# Designing a nanobody against Bailinhaonella thermotolerans pyrophosphatase

Target pyrophosphatase, possibly one domain of the protein: MDVRTAQKLVMENKHAKGFNVTDVPLEVCLLQGEIAEFFTAWRTSEGDAAEELADVALYVLGLAGILNIDLAEQMEQKISKNAARVYERGANGVMYKTTPEQTSAEH

Starting nanobody: QVQLVESGGGLVQAGGSLRLSCAASGSIIRIRVMGWYRQAPGKQRELVAAIQRGGQTYYADSVKGRFTISRDNAKNTVYLQMNSLKPGDTAVYYCNLVGGPYEDEESYWGQGTQVTVSS

Structure prediction before any mutation:
């Protein structure tokens, strides 16, 4: 299942069940709480940390849907941008971020 | 099953204070967020303040520094202390509880309490 499909399914379920589809501050509060639930499950080895982490991801997808953000597109762009960042070694051996001169045409 | 009862609203002059209370009764399963919304005539309902299960709080920008949300777990009650009230704070204030797991989100609302701030 890809990210775009998952975002659509999340929003369809929210609409079908009357869950929150408009209130960004509330959804952020719920997401923050779910991150805490995941951390507690992982740290204590109680509950299902994998399931809690899935719920965190579903909240992020829901926020994207509420905000009309195509999260799949934004993730792809960011991953590509991060991978394309170039560092070079200075005279002292320290890595420095270079001025962005590269073009995506080199791909 | 869950009933929410708001109290503490009323008429107050600008610069005054009010304390809203929302008492929850009935079987409350795993409260995740407790909060206060408000709706003024001709405006959309907005979340004013919320408190999460772990104690973390949210405040709308328009009320930061003036309003304080708190809760008393022994009484299943959430409070909104509203200080330095302005005419723009005039609205019906609603208590809201959100609970349950992700797959079965439950939302409960009070009937609202009027707050009127005169200039």
């Amino acid at each position: 299942m890809d990210v775009r499909t998952a975002q659509k399914l999340v929003m369809e379920n929210k609409h079908a069940k009357g869950f929150n589809v408009t209130d960004v501050p509330l959804e952020v509060c719920l997401l923050q709480g779910e991150i805490a639930e995941f951390f507690t499950a992982w740290r204590t080895s109680e509950g299902d940390a994998a399931e809690e982490l899935a719920d965190v991801a579903l909240y992020v997808l829901g926020l994207a849907g509420i905000l009309n953000i195509d999260l799949a597109e934004q993730m792809e762009q960011k991953i590509s941008k991060n991978a394309a960042r170039v560092y070079e070694r200075g005279a002292n051996g320290v890595m420095y971020k270079t001025t962005p001169e590269q073009t995506s045409a080199e791909h | 099953q869950v009933q929410l009862v708001e109290s503490g609203g009323g008429l107050v002059q600008a610069g005054g204070s009010l304390r809203l209370s929302c008492a929850a009764s009935g079987s409350i399963i795993r409260i995740r967020v407790m909060g206060w919304y408000r709706q003024a005539p001709g405006k959309q309902r907005e979340l004013v303040a919320a408190i999460q299960r772990g104690g973390q709080t949210y405040y709308a920008d328009s009320v930061k520094g003036r309003f304080t949300i708190s809760r008393d777990n022994a009484k299943n009650t959430v409070y909104l202390q509203m200080n330095s009230l302005k005419p723009g704070d005039t609205a019906v204030y609603y208590c809201n509880l959100v609970g349950g797991p992700y797959e079965d989100e439950e939302s409960y609302w009070g009937q609202g309490t009027q707050v009127t701030v005169s200039s």

The site is mostly helical. Target P25, L26, C29 and L30 form a nonpolar patch, followed in sequence by the acidic E34 and E37. Another helical stretch supplies D55, L58 and Y59, and a loop supplies F19, N20 and D23. The starting binder meets this surface with all three complementarity-determining regions (CDRs) and with framework residues Y37 and L47. Numbering runs sequentially along each chain, without an antibody scheme.

Every structure and every effect on binding described here is computed rather than measured. Each round mutates the current lead, the best design so far, and only an improvement is carried forward.

Round 1. V98M replaces a CDR3 valine that rests against target L26 and L30. The mutation is predicted to weaken binding and is dropped. No reliable pose emerges for the variant, so its contacts are unknown. Methionine is also nonpolar, but it may be too long for a space that suits a compact, branched side chain.

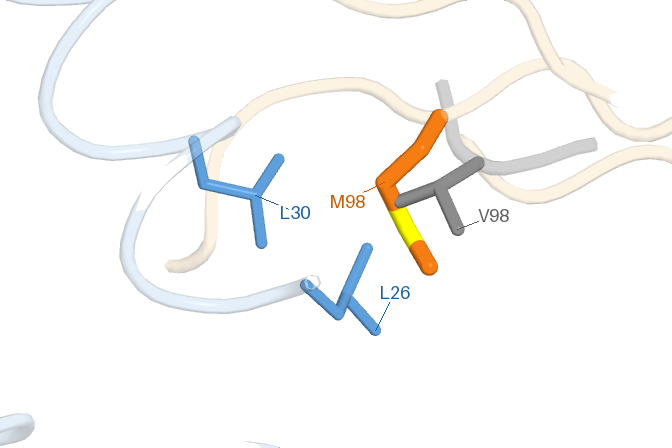
V98M beside target L26 and L30, with the old side chain gray, the new one orange and target residues blue. The close-ups each come from a single predicted structure, whose polar contacts are dashed; the discussion ignores those that don't recur across predictions.

Round 2. V98P+Y102F changes the same valine, over target L26 and L30, along with a CDR3 tyrosine that lies against target D55, L58 and Y59. Predicted binding weakens greatly, and the starting design remains the current lead. The variant cannot be placed with confidence. Proline may distort the base of CDR3, but its effect cannot be separated from the loss of the tyrosine hydroxyl.

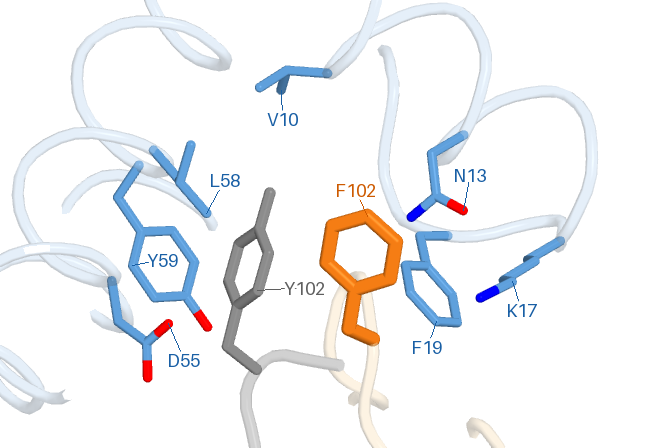
Y102F, overlaid on the earlier pose, with target V10, N13, K17, F19, D55, L58 and Y59.

Round 3. A50P alters a CDR2 alanine that only grazes target C29. This is predicted to weaken binding severely, so alanine stays. There is no trustworthy model of the new interface. With so little contact to lose, the likelier cause is the backbone, which proline constrains and deprives of a hydrogen-bond donor.

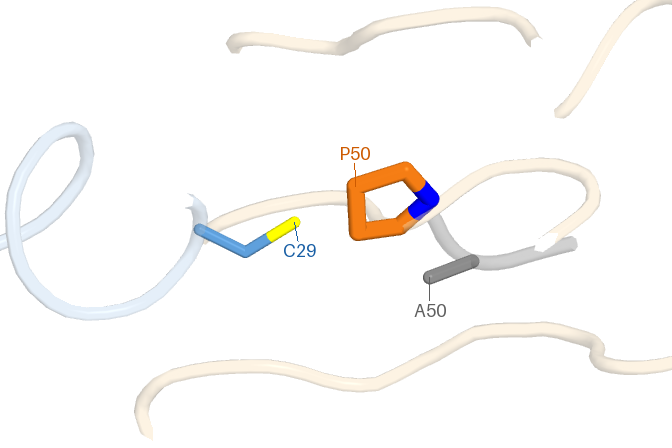
A50P beside target C29.

Round 4. Q52M replaces a CDR2 glutamine that touches target C29 and hydrogen-bonds to target Q32. The change is predicted to strengthen binding, and the variant becomes the current lead. Methionine gives up the hydrogen bond but lies along target C29, Q32 and G33. Its flexible, nonpolar chain probably fits the shallow surface where the target glycine leaves room.

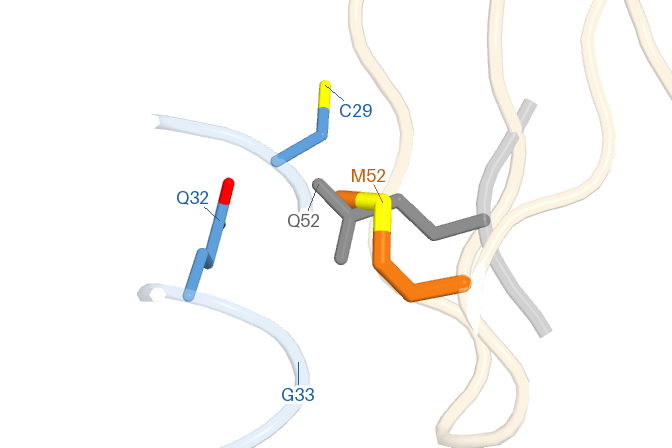
Q52M with target C29, Q32 and G33.

Round 5. V33Y+R53N changes a CDR1 valine seated on target C29 and L30, and a CDR2 arginine that forms a salt bridge with target E37. Together they are predicted to weaken binding, and neither is kept. The tyrosine covers target L26, C29 and L30, while binder V98 loses its contact with L26. The asparagine scarcely reaches target E37. The missing salt bridge is a plausible cause, though the bulkier ring may contribute.

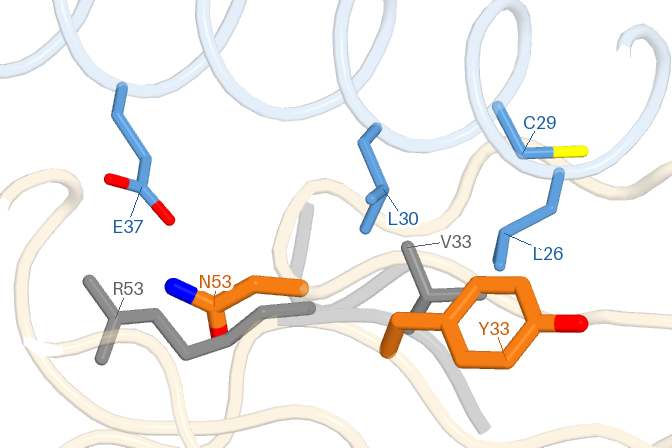
V33Y+R53N with target L26, C29, L30 and E37.

Round 6. R32L removes a CDR1 arginine that forms a salt bridge with target E34. Predicted binding is about the same, so the current lead keeps arginine. Leucine settles against target L30, E37 and Y59, and CDR3 picks up contacts with target V10, K14 and K17. These gains may offset the lost charge pair.

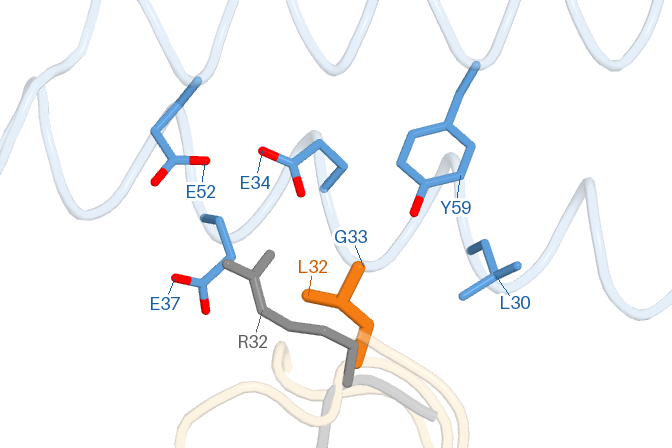
R32L with target L30, G33, E34, E37, E52 and Y59.

Round 7. R53F puts an aromatic ring in place of the arginine paired with target E37. It is predicted to weaken binding greatly and is discarded. Phenylalanine touches target A36 and the binder shifts: its R32 moves from target E34 to E37 and T40, and its V33 leaves target C29 and L30. In keeping with round 5, the salt bridge at binder position 53 seems to help hold the nanobody in register.

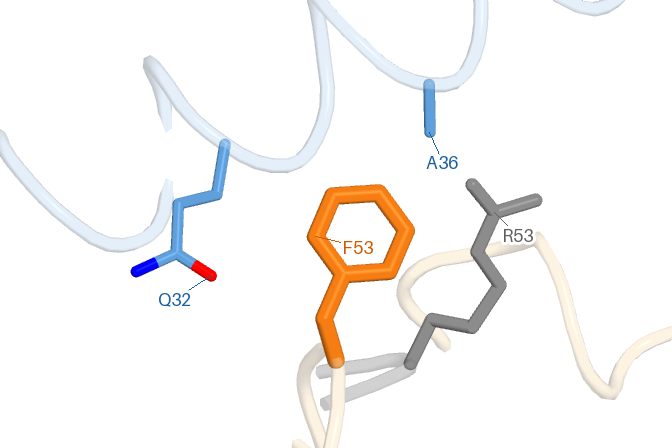
R53F with target Q32 and A36, the earlier binder overlaid on the new pose.

Round 8. Y102M exchanges the tyrosine lying against target D55, L58 and Y59 for methionine. The mutation leaves predicted binding essentially unchanged and is not adopted. Methionine touches the same three residues, which suggests that the ring is dispensable. Elsewhere, binder R30 gains a salt bridge with target E37, while binder V98 loses contact with target L30.

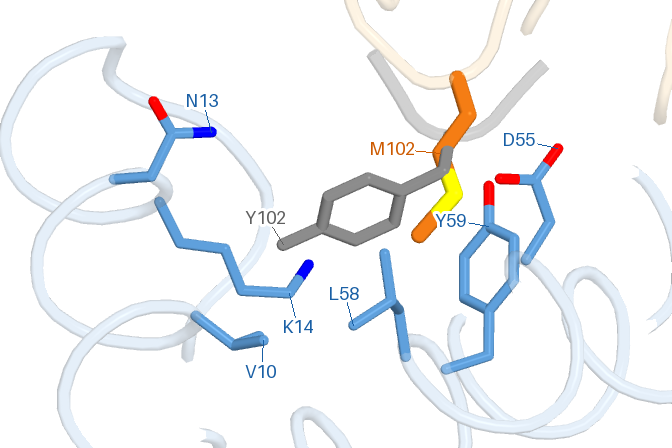
Y102M with target V10, N13, K14, D55, L58 and Y59.

Round 9. G54D adds a side chain at a CDR2 position with no consistent target contact. Binding is predicted to strengthen, and the current lead now carries Q52M+G54D. The aspartate rests on target A36, and binder Q56 gains a hydrogen bond to the backbone of target Q32. As the aspartate forms no salt bridge with the target, the benefit may come from added contact and a better-seated loop.

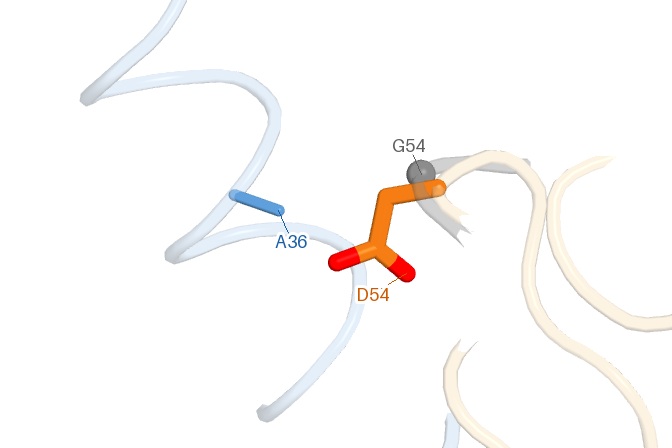
G54D beside target A36.

Round 10. Y102S shortens a tyrosine that, in the current lead, touches target V10, K14, L58 and Y59 and makes hydrogen bonds with target V10, N13 and Y59. Little change in binding is predicted, and tyrosine stays. Serine replaces that network with a hydrogen bond to target D55. The contacts do not explain why so much packing can be lost so cheaply.

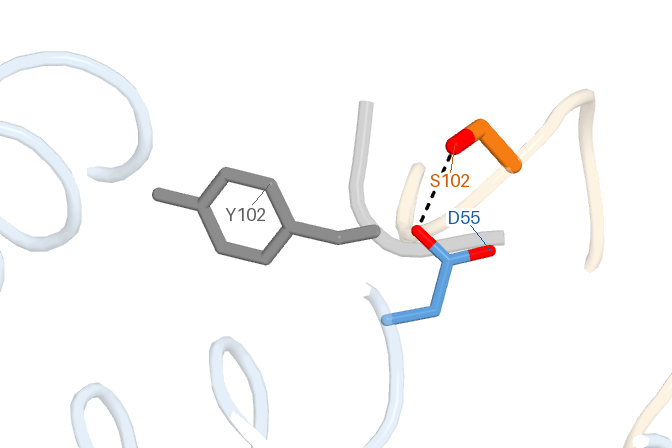
Y102S with target D55, the earlier binder overlaid on the new pose.

Round 11. Y58R+G99F replaces a CDR2 tyrosine covering target P25 and C29, and a CDR3 glycine that brushes target L30. The pair is predicted to weaken binding and is set aside. Arginine keeps target C29 and hydrogen-bonds to Q32 but leaves P25, and binder Q56 loses its hydrogen bond. Phenylalanine finds no lasting partner. Either reduced cover of the nonpolar patch or added bulk in CDR3 could be responsible.

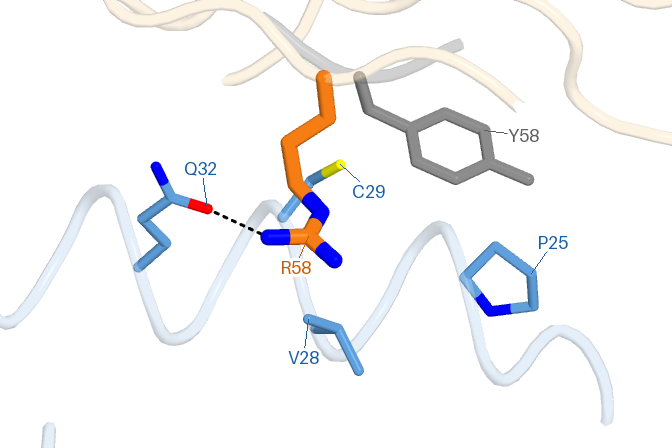
Y58R with target P25, V28, C29 and Q32.

Round 12. R32H changes the CDR1 arginine, which in the current lead lies against target E37. A large weakening of binding is predicted, so arginine is retained. The variant has no dependable pose. Since leucine is tolerated in round 6, albeit in an earlier lead, lost charge alone is an unlikely explanation. The rigid, polar ring may fit less well than an aliphatic chain.

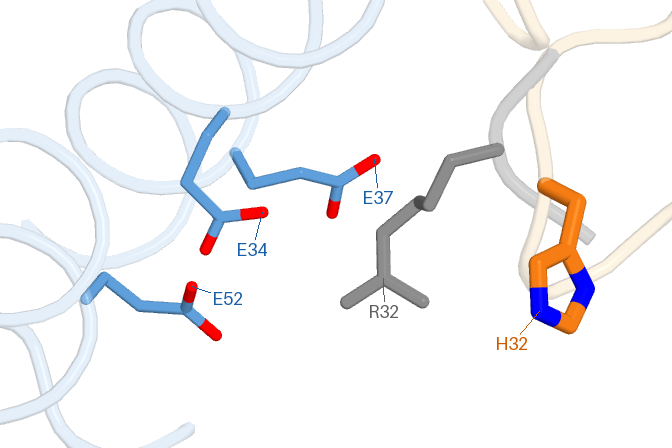
R32H, overlaid on the earlier pose, with target E34, E37 and E52.

Round 13. M52T+E103F alters the methionine on target C29 and G33, and a CDR3 glutamate close to the like charge of target D55. The combination is predicted to weaken binding sharply and is dropped. Threonine reaches only target G33, phenylalanine makes no stable contact, and binder E105 loses its hydrogen bond to the backbone of target N20. Poorer fit may outweigh any relief of repulsion, but neither mutation is tested alone.

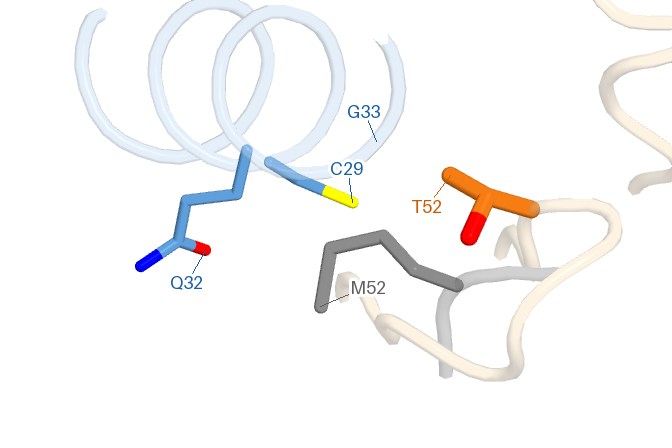
M52T with target C29, Q32 and G33.

Round 14. P101T replaces a CDR3 proline in glancing contact with target E34, D55 and Y59. Predicted binding hardly moves, and the current lead stands. Threonine has no regular target partner, binder E103 approaches the like charge of target E51, and binder Q56 loses its hydrogen bond. The proline appears to contribute little directly.

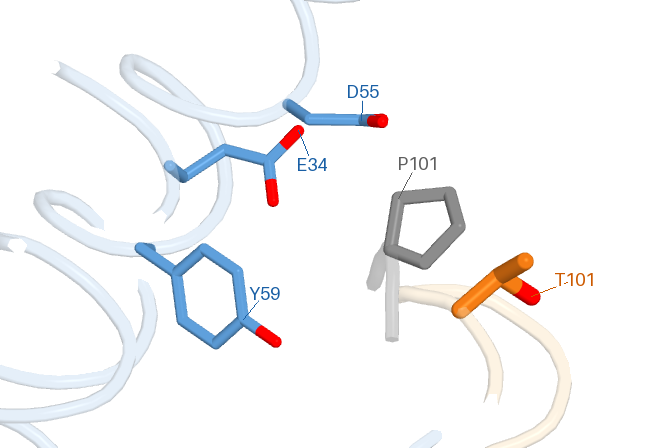
P101T with target E34, D55 and Y59.

Round 15. M52Y substitutes tyrosine for the methionine lying on target C29 and G33. This is predicted to weaken binding greatly, and methionine stays. Tyrosine touches target C29 and Q32 and hydrogen-bonds to the latter, but binder V33, D54 and Q56 lose their respective contacts with target C29, A36 and Q32. The ring probably props its neighbors away from the helix, costing more than its hydrogen bond returns.

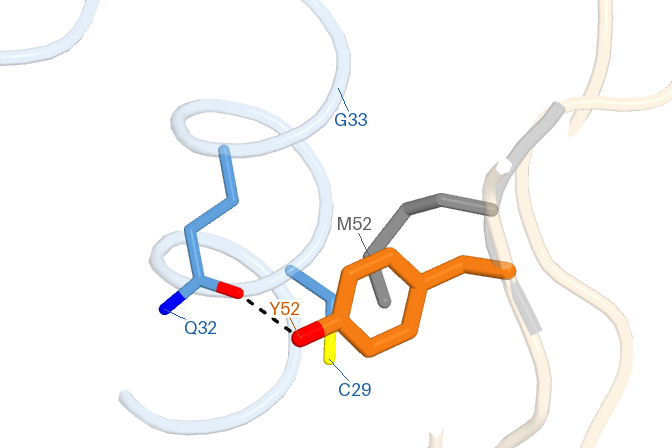
M52Y with target C29, Q32 and G33.

Round 16. E103S puts a small, neutral residue in place of the glutamate near target D55. Binding is predicted to weaken severely, and the mutation is rejected. No pose is reliable enough to show why. Removing an apparent repulsion is evidently not sufficient, and the length of the side chain may matter to the interface or to the shape of the loop.

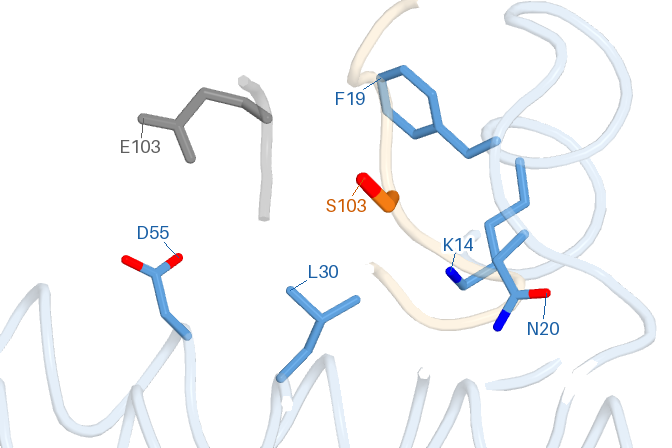
E103S, overlaid on the earlier pose, with target K14, F19, N20, L30 and D55.

Round 17. Y102I+E103M replaces the tyrosine contacting target V10, N13, K14, L58 and Y59, and the glutamate near target D55. The pair is predicted to strengthen binding and joins the current lead. Isoleucine keeps target K14, L58 and Y59. Methionine lies against target V10 and N13, and its backbone hydrogen-bonds to target N13 and K17. Binder R32 also gains contacts with target L30 and E34. Methionine may remove the repulsion while supplying a flexible reach that serine and phenylalanine lack, although the gain cannot be assigned to either mutation alone.

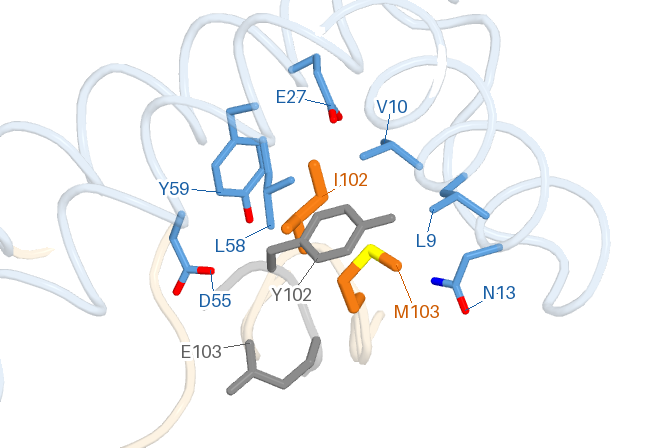
Y102I+E103M with target L9, V10, N13, E27, D55, L58 and Y59.

The best design carries Q52M+G54D+Y102I+E103M. It is predicted to bind far more strongly than the starting nanobody, and its interface is modelled with confidence.

Final sequence: QVQLVESGGGLVQAGGSLRLSCAASGSIIRIRVMGWYRQAPGKQRELVAAIMRDGQTYYADSVKGRFTISRDNAKNTVYLQMNSLKPGDTAVYYCNLVGGPIMDEESYWGQGTQVTVSS

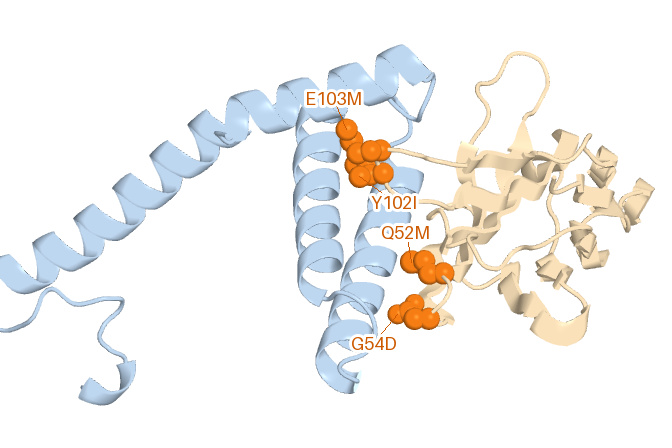
The final complex, with the target pale blue, the binder pale orange and side chains that differ from the start as orange spheres.

Against this target, the predictions favor a binder that covers the nonpolar patch at target P25, L26, C29 and L30. Binder V33, L47, M52, Y58 and V98 provide that cover, with compact valine preferred at 98 and flexible methionine at 52. Beside the patch, binder R53 and R32 pair with target E37 and E34. The charge looks more important at 53, since position 32 tolerates leucine, though not histidine. Binder D54 extends the contact to target A36, while binder Y37 and E105 hydrogen-bond to the target loop.

In CDR3, the predictions favor isoleucine at 102 together with methionine at 103, spanning target V10, N13, K14, L58 and Y59. Position 102 accepts quite different side chains, whereas 103 appears to need a long, flexible one. The changes to avoid, by the same predictions, are proline at binder position 50 and possibly 98, aromatic rings at 52 or 53, and serine at 103.